# Designing a minibinder against a DUF3310 domain-containing protein

This site on a DUF3310 domain-containing protein posed a problem of mixed chemistry. Its helices carried hydrophobic side chains among lysines and glutamates, while its strands and loops offered aromatic rings and exposed backbone. A binder had to cover the nonpolar surface without burying polar groups that lacked a partner.

Target sequence: MRISDLKRNDVIKIFGQERRTYILAIVDETGGTNRKEGIYFWAKVETEHGVKLAVDDSWNFEKVDEPFTRKVDMQKEQDMVHEPPHYQFGKFSARMIIELVGKTYKSASVFYHVGNALKYLMRAPRKNGLQDLKKAKQSVEFAIENWEAEENGI

Starting binder, with 89 residues and four helices: MKDLLKEAKKKVDKAIENYGDEDKNLKLIFQTILIFVRIGIKQFKDKGDKEKAQKLFAAAAKYFQEQAKTEKQKEIAQKSIKELLNMLS

Computed backbone of the complex, before any changes:
Amino acid sequence: MRISDLKRNDVIKIFGQERRTYILAIVDETGGTNRKEGIYFWAKVETEHGVKLAVDDSWNFEKVDEPFTRKVDMQKEQDMVHEPPHYQFGKFSARMIIELVGKTYKSASVFYHVGNALKYLMRAPRKNGLQDLKKAKQSVEFAIENWEAEENGI
Amino acid sequence: MKDLLKEAKKKVDKAIENYGDEDKNLKLIFQTILIFVRIGIKQFKDKGDKEKAQKLFAAAAKYFQEQAKTEKQKEIAQKSIKELLNMLS
């Protein structure tokens, strides 16, 4: 199946490299761009959790007859009236990453330092650049030290 | 876990060494974040918690897209999202 076969509101599975994993997405818009090698076809799609993707014929996908339901957890946090829209750029996704990663750690002391490392890594591209990368390094070093101490019963 | 933390330290060291190259630096930062996200997604999958695995995928994908300003950086973000897809089995 090719992008040119897709229409708005089609539901697709988008597969990983080995086609063992997929995500569901709905087609919002399709189009084509003229290039030297012919028309470059693209589709703008949205996943169940609100990730907007631009896909082309290099992606592994198939049209399906499954219902599409937008899952609201990401939408509810975007709809928070007390937070300005510009405050939402990057901060919500960064907090969600740290919170979800944190649920996979048994050690509070190790996670405290991993959480800080993630915070500094995610902040570095748009703020405090090099200084944040150095803080991220230090945080990873503290996480290693605490992991080793717990591994050795200390 | 310790091996993954050591890998993350090495990636951060490379990001520091390449700080003057914005695109390479961004790629290294994304690769470091992916180390932690891969662990999270795998653990949620192993527990059968598809919802948290997909939420972590979505949060990471949105973060990568939000940081990408240039066409090169958008390619870096797209590659990172494709790597995430391989984690959601």

All structures and binding outcomes described here were predicted by computer, and none came from an experiment. Each variant was made from, and compared with, the working design, meaning the most favorable one up to that point. Substitutions always refer to the binder.

## 1. M1G + G40A + F44Y + Q54H

M1G + G40A + F44Y + Q54H was predicted to be neutral. Binder A40 reached target V101, which glycine had not. Binder Y44 added a hydrogen bond to the backbone of target L100 but left K103, and binder H54 added one to target H49. Meanwhile, removing the first methionine gave up packing against target Y105 and W147. Gains and losses may have cancelled, and the starting binder remained the working design.

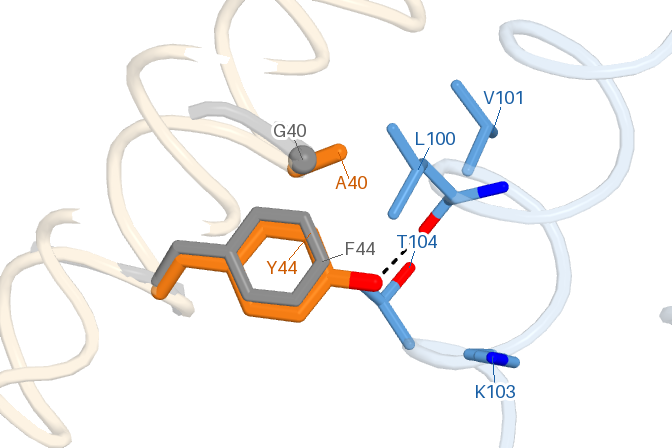
F44Y and G40A beside target L100, V101, K103 and T104, with old side chains in gray, new ones in orange and target residues in blue. Each close-up shows one of several predicted models, with close polar atoms joined by dashes; the text goes by what most predictions agree on, which may be fewer bonds.

## 2. G40S + Q65N

The G40S + Q65N variant was predicted to bind more tightly, and it became the working design. Binder G40 had only grazed target T104, whereas serine nestled against V101 and T104 and hydrogen-bonded to the threonine. Binder N65 kept the hydrogen bond that glutamine had made to the backbone of target K52. A small hydroxyl-bearing side chain suits a spot lined by valine and threonine, so serine seemed the likelier contributor, although neither substitution was tested alone.

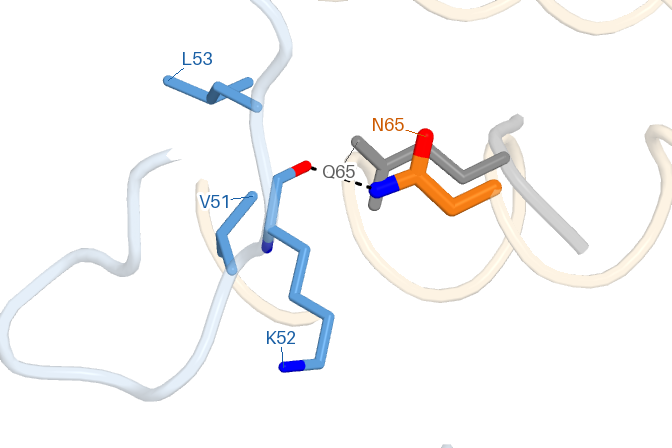
Q65N beside target V51, K52 and L53.

## 3. L5V + Y19A + F44W + A58R

L5V + Y19A + F44W + A58R left predicted binding about the same and was not kept. Valine lost leucine's contact with target A143, and alanine lost tyrosine's contacts with target G129 and L133 and its hydrogen bond to the L130 backbone. The larger residues may have compensated: binder W44 hydrogen-bonded to the backbone of target L100, and binder R58 formed a salt bridge with target D73.

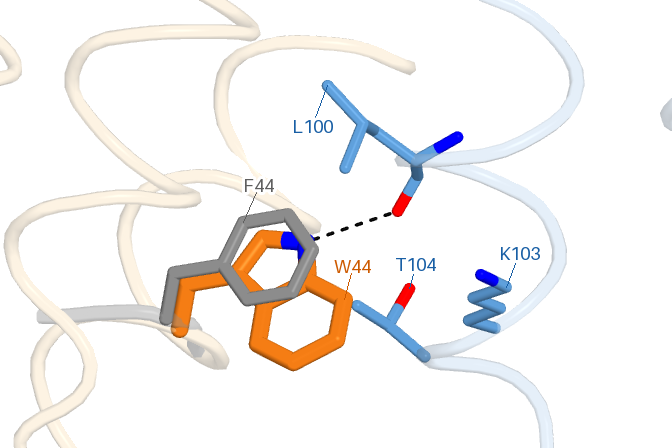
F44W with target L100, K103 and T104.

## 4. V12I + I16Y

The pair V12I + I16Y was predicted to be neutral. In the binder's first helix, isoleucine extended valine's contact with target K137 to L121, L133 and A136. Binder Y16 gained a hydrogen bond to target K134 but gave up L133 and K137. Packing appeared to be redistributed more than improved, and the working design stood.

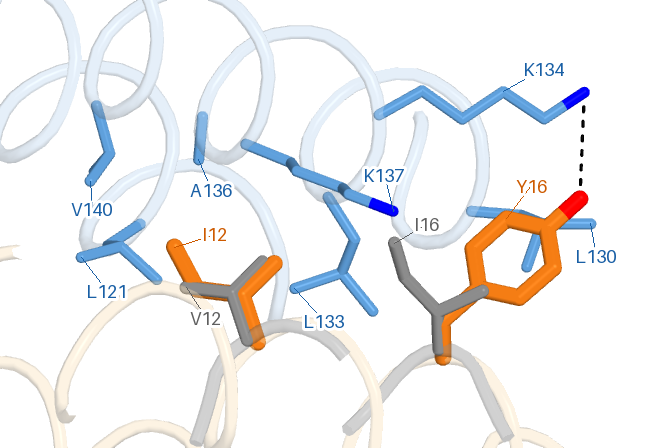
V12I and I16Y among target L121, L130, L133, K134, A136 and K137.

## 5. I33L + F44Y

With I33L + F44Y, predicted binding was essentially unchanged. Binder L33 preserved isoleucine's contacts with target L121 and M122 and added I97, suggesting that this nonpolar patch accepted either isomer. Binder Y44 again exchanged contact with target K103 for a hydrogen bond to the L100 backbone. Neither substitution was carried forward.

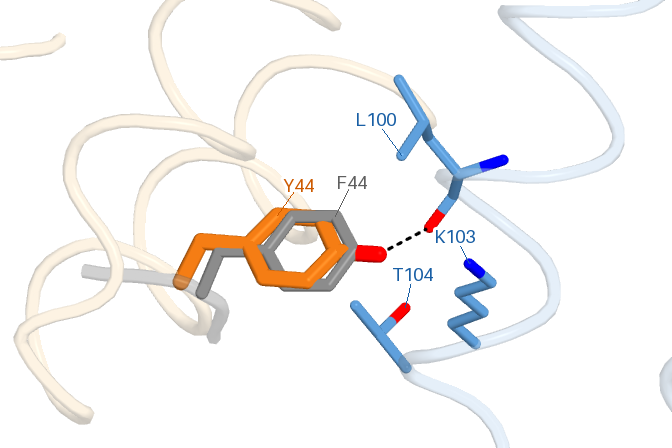
F44Y next to target L100, K103 and T104.

## 6. F44Y + A58S

F44Y + A58S was predicted to bind about as well as the working design, which was retained. Binder S58 rested against target H49 as alanine had, with no hydrogen bond to the target. Tyrosine repeated its bond to the backbone of target L100. An interfacial hydrogen bond replaces bonds to water, which may explain why this one brought no evident benefit.

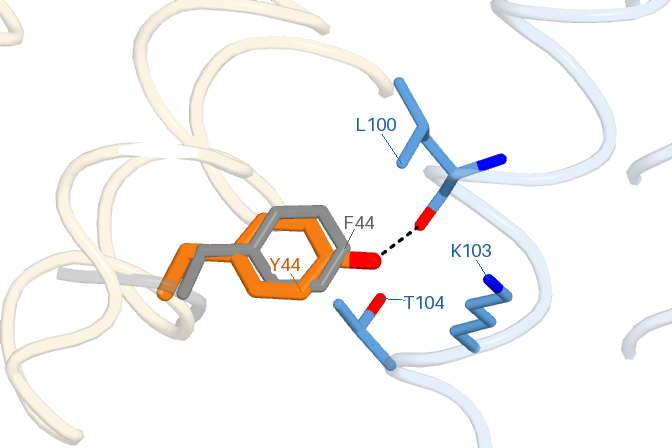
F44Y and the neighboring target residues L100, K103 and T104.

## 7. K6Q + I16A

The prediction for K6Q + I16A was neutral, and the pair was set aside. Binder I16 had spanned target L130, L133, K134 and K137, while alanine reached only L133. Nearby contacts may have covered the loss: binder Q6 settled against target I144, which lysine had only brushed, and binder K9 and V12 picked up target K137 and L133, respectively.

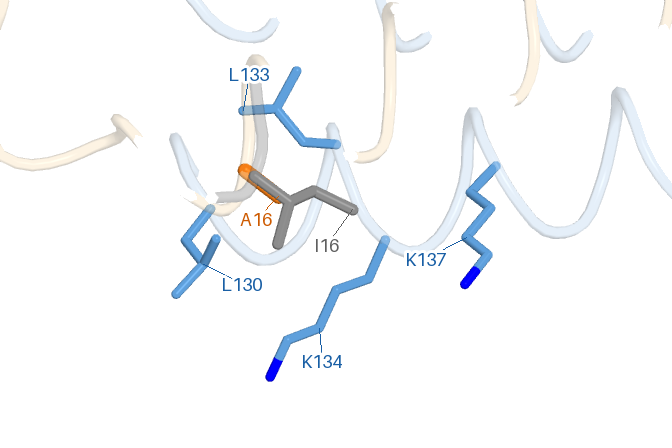
I16A facing target L130, L133, K134 and K137.

## 8. N25A + K82E

The N25A + K82E variant was predicted to bind more weakly and was discarded. Binder K82 had hydrogen-bonded to the side chain and backbone of target S58 while lying against W59. Glutamate kept the tryptophan contact but lost those bonds, and its carboxylate cannot donate hydrogen bonds as lysine does. Binder N25 had made only a glancing contact with target L133, which alanine lost. The charge reversal was therefore the more plausible cause, though it was not isolated.

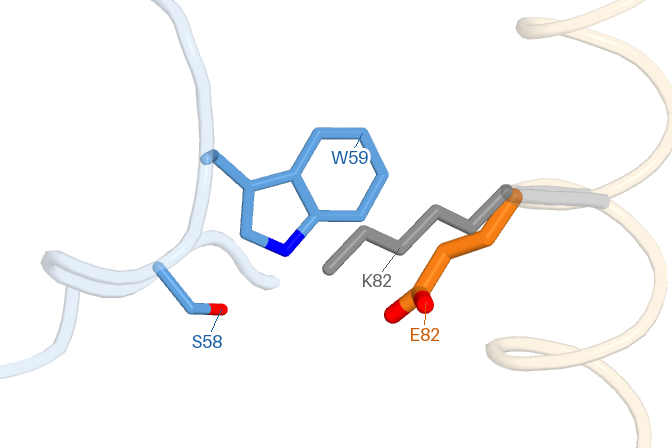
K82E beside target S58 and W59.

## 9. I33M + F36I + K82P + L88S

I33M + F36I + K82P + L88S was predicted to be strongly deleterious and was not kept. The binder shifted on the target. Methionine added contact with target L118, but isoleucine lost phenylalanine's contact with target V114. Binder P82 left target S58 and W59 for F15 and G16, and binder S88 lost the backbone hydrogen bond to target T21. Proline lacks the amide hydrogen that a helix needs, so it may have distorted the fourth helix, but the other substitutions could have shared the blame.

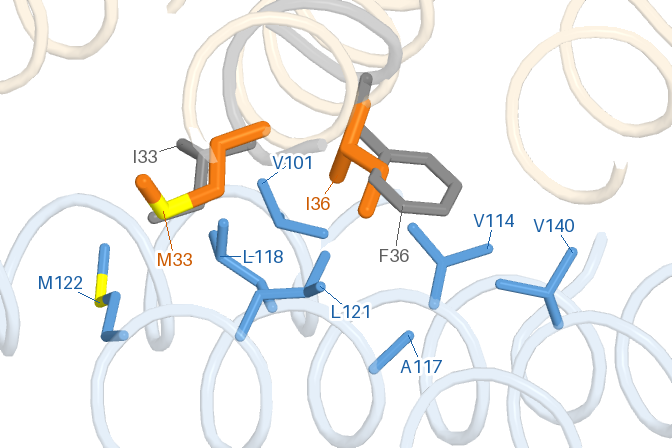
F36I and I33M among target V101, V114, L118, L121 and M122.

## 10. Q54Y + K62H

Q54Y + K62H made no appreciable difference to predicted binding. Binder Y54 gave up glutamine's contact with target H49 and only skimmed T21 and Y22. Binder H62 preserved lysine's hydrogen bond to the backbone of target H49 and its contacts with G50 and V51, and also reached F89. Histidine appeared to be an adequate stand-in, but the working design did not change.

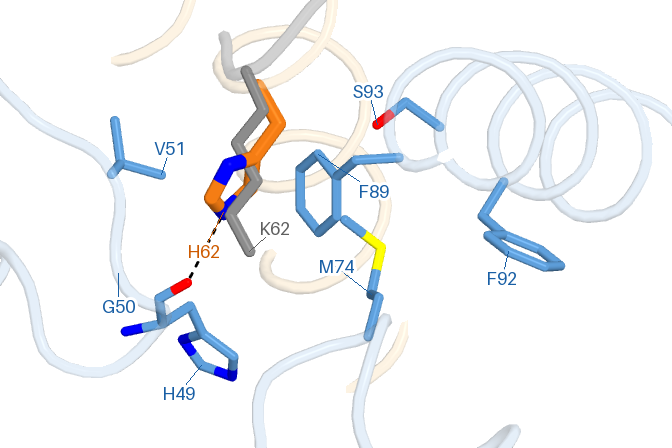
K62H near target H49, G50, V51 and F89.

## 11. F44Y + E66Y

F44Y + E66Y was predicted to be neutral and was not adopted. Binder E66 had been in marginal contact with target F89 and R126, whereas Y66 lay against target G90 and R126 and made a backbone hydrogen bond with the arginine. Binder Y44 behaved as before. Losses elsewhere, including binder K62 against target V51 and binder L85 against target I14, may have offset these additions.

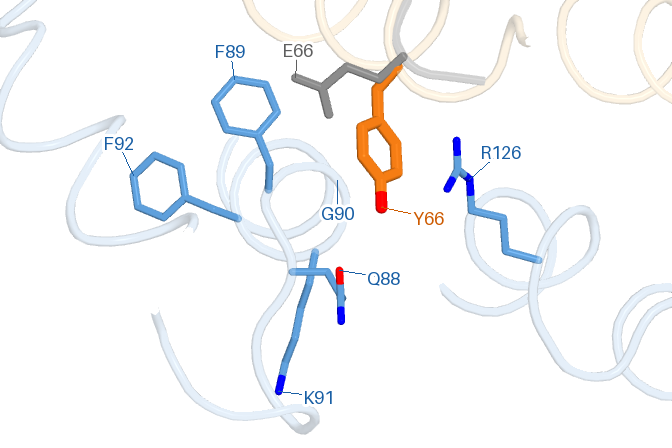
E66Y near target F89, G90 and R126.

## 12. L5I + K62H

The L5I + K62H variant was predicted to bind neither more tightly nor more weakly. Binder I5 stayed on target I144 and exchanged A143 for W147, keeping a hydrophobic side chain on a hydrophobic surface. Binder H62 again held the backbone of target H49, this time also reaching M74. Both substitutions largely conserved the existing interactions, and neither was kept.

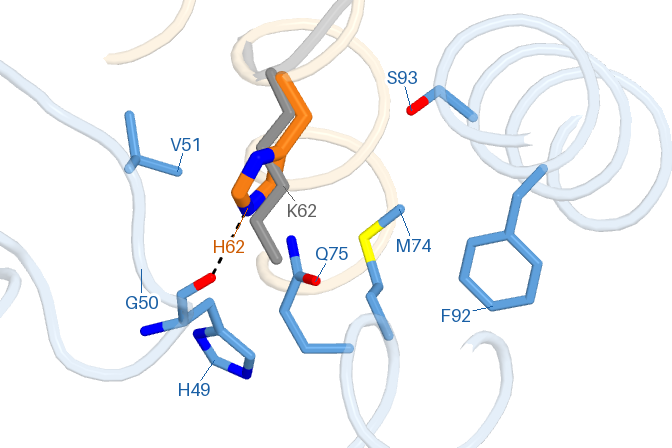
K62H with target H49, G50, V51 and M74.

## 13. K6L + L88M

K6L + L88M was predicted to be neutral, leaving the working design in place. Binder position 6 only brushed target I144, whether it held lysine or leucine. Binder M88 kept a faint contact with target T21 but lost the backbone hydrogen bond. Both positions seemed peripheral to the interface.

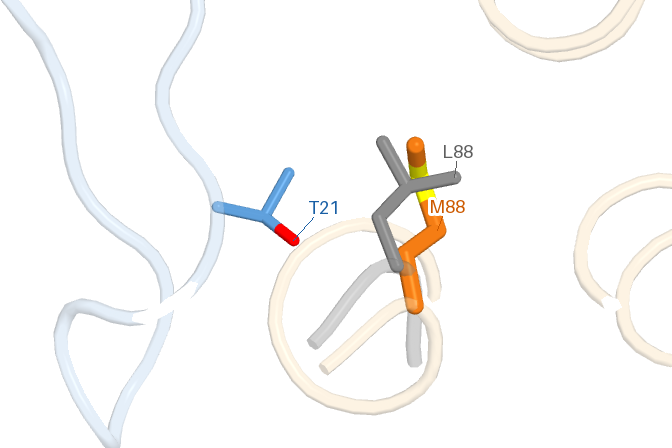
L88M beside target T21.

## 14. L5D + E51Q + A60L + K82F

L5D + E51Q + A60L + K82F was predicted to be deleterious and was dropped. Binder D5 lost leucine's contact with target A143 and placed a charge against I144, where shedding water was probably costly. Binder F82 stayed on target W59 but could not make lysine's hydrogen bonds. Binder Q51 lost only faint contacts, while binder L60 sat more fully against target I97 than alanine had. Positions 5 and 82 were the likeliest sources of the loss, but their effects could not be separated.

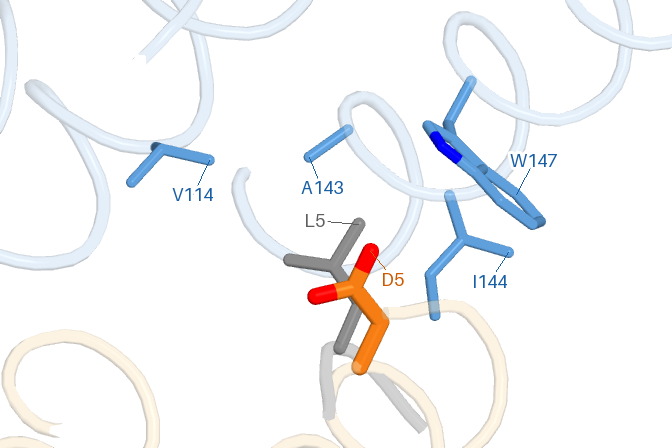
L5D among target V114, A143, I144 and W147.

## 15. K11Y + Q54H + F57W + S89L

K11Y + Q54H + F57W + S89L was predicted to be beneficial, and all four substitutions entered the working design. Binder S89 had scarcely reached target R20 and T21, whereas leucine lay against G16, T21 and Y22 and made a backbone hydrogen bond with T21. Binder W57 traded phenylalanine's contact with target I23 for H49 and V51, and binder H54 added a hydrogen bond to target H49. Binder Y11, like the lysine before it, made no lasting target contact.

Elsewhere, binder K82 exchanged its bonds to target S58 for one to the A54 backbone, so S58 itself seemed dispensable as a partner. The larger leucine and tryptophan plausibly improved coverage of the target's strands and loops, but no single substitution could be credited.

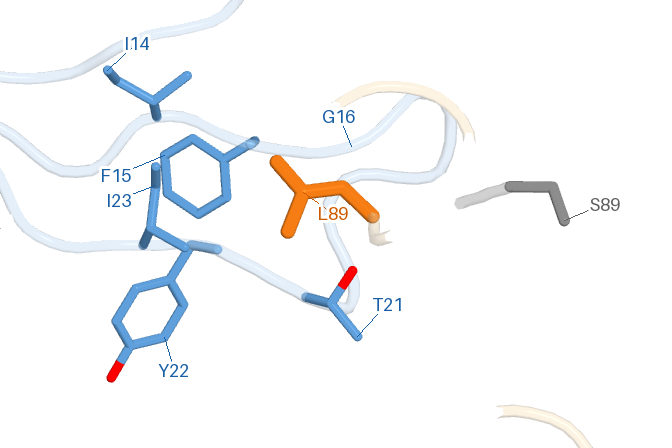
S89L near target G16, T21 and Y22, with the old binder laid onto the new pose.

## 16. D13E + K52S

The D13E + K52S variant was predicted to bind far more weakly and was rejected. Binder D13 had formed a salt bridge with target K137, and binder K52 had lain along target L100 and K103. Neither replacement held a stable contact, and the binder adopted a different pose. Glutamate's extra length may have spoiled the salt bridge, or serine may have been too short to pack. With the whole pose changed, however, the lost contacts could have been either cause or consequence.

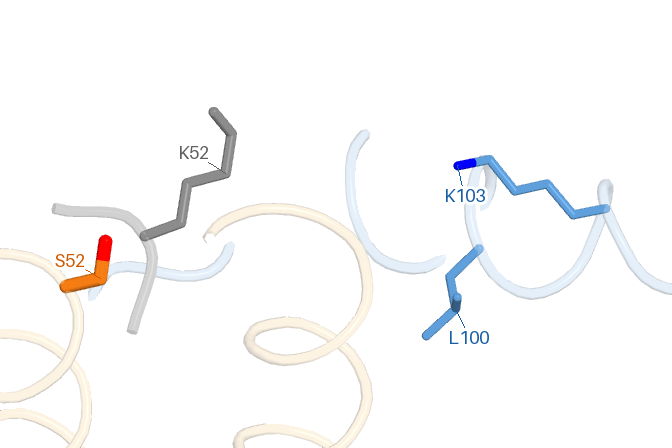
K52S with target L100 and K103.

## The final design

The best design overall carried K11Y + G40S + Q54H + F57W + Q65N + S89L. It was predicted to bind far more tightly than the starting binder, and its interface was modelled with confidence.

Final sequence: MKDLLKEAKKYVDKAIENYGDEDKNLKLIFQTILIFVRISIKQFKDKGDKEKAHKLWAAAAKYFNEQAKTEKQKEIAQKSIKELLNMLL

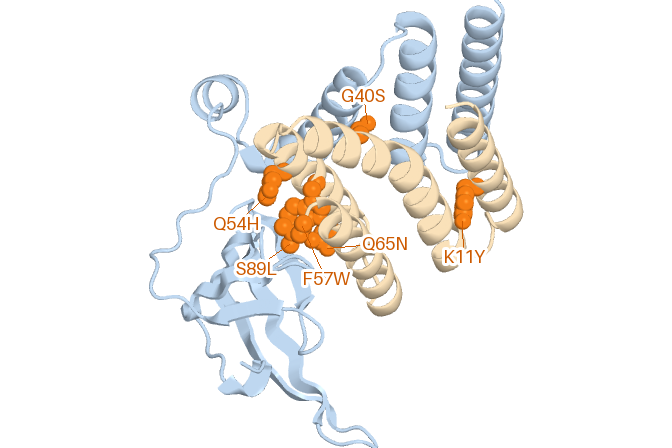
The final complex, with the target in pale blue, the binder in pale orange and side chains that differ from the start as orange spheres.

## What the predictions favored

The predictions favored a hydrophobic face against the target's helices, carried by binder L5, V12, I16, I29, I33, F36, F44 and L56. Similar residues were tolerated at binder positions 5, 12 and 33, as were other aromatics at 44, without evident gain. Salt bridges bordered this face, joining binder K2, K9 and D13 to target E148, E141 and K137, respectively.

The favored combinations placed a small hydrogen-bonding residue at binder position 40, histidine at 54 and tryptophan at 57 beside target H49, and leucine at binder position 89. Side chains able to hydrogen-bond to the target backbone suited binder positions 62 (lysine or histidine), 65 (asparagine or glutamine) and 82 (lysine).

The changes to avoid were inferred from combined substitutions. Every variant that replaced binder K82 was predicted to bind more weakly, especially the one that put proline in its helix. The predictions also argued against a charge at binder position 5 and against altering binder D13 and K52 together.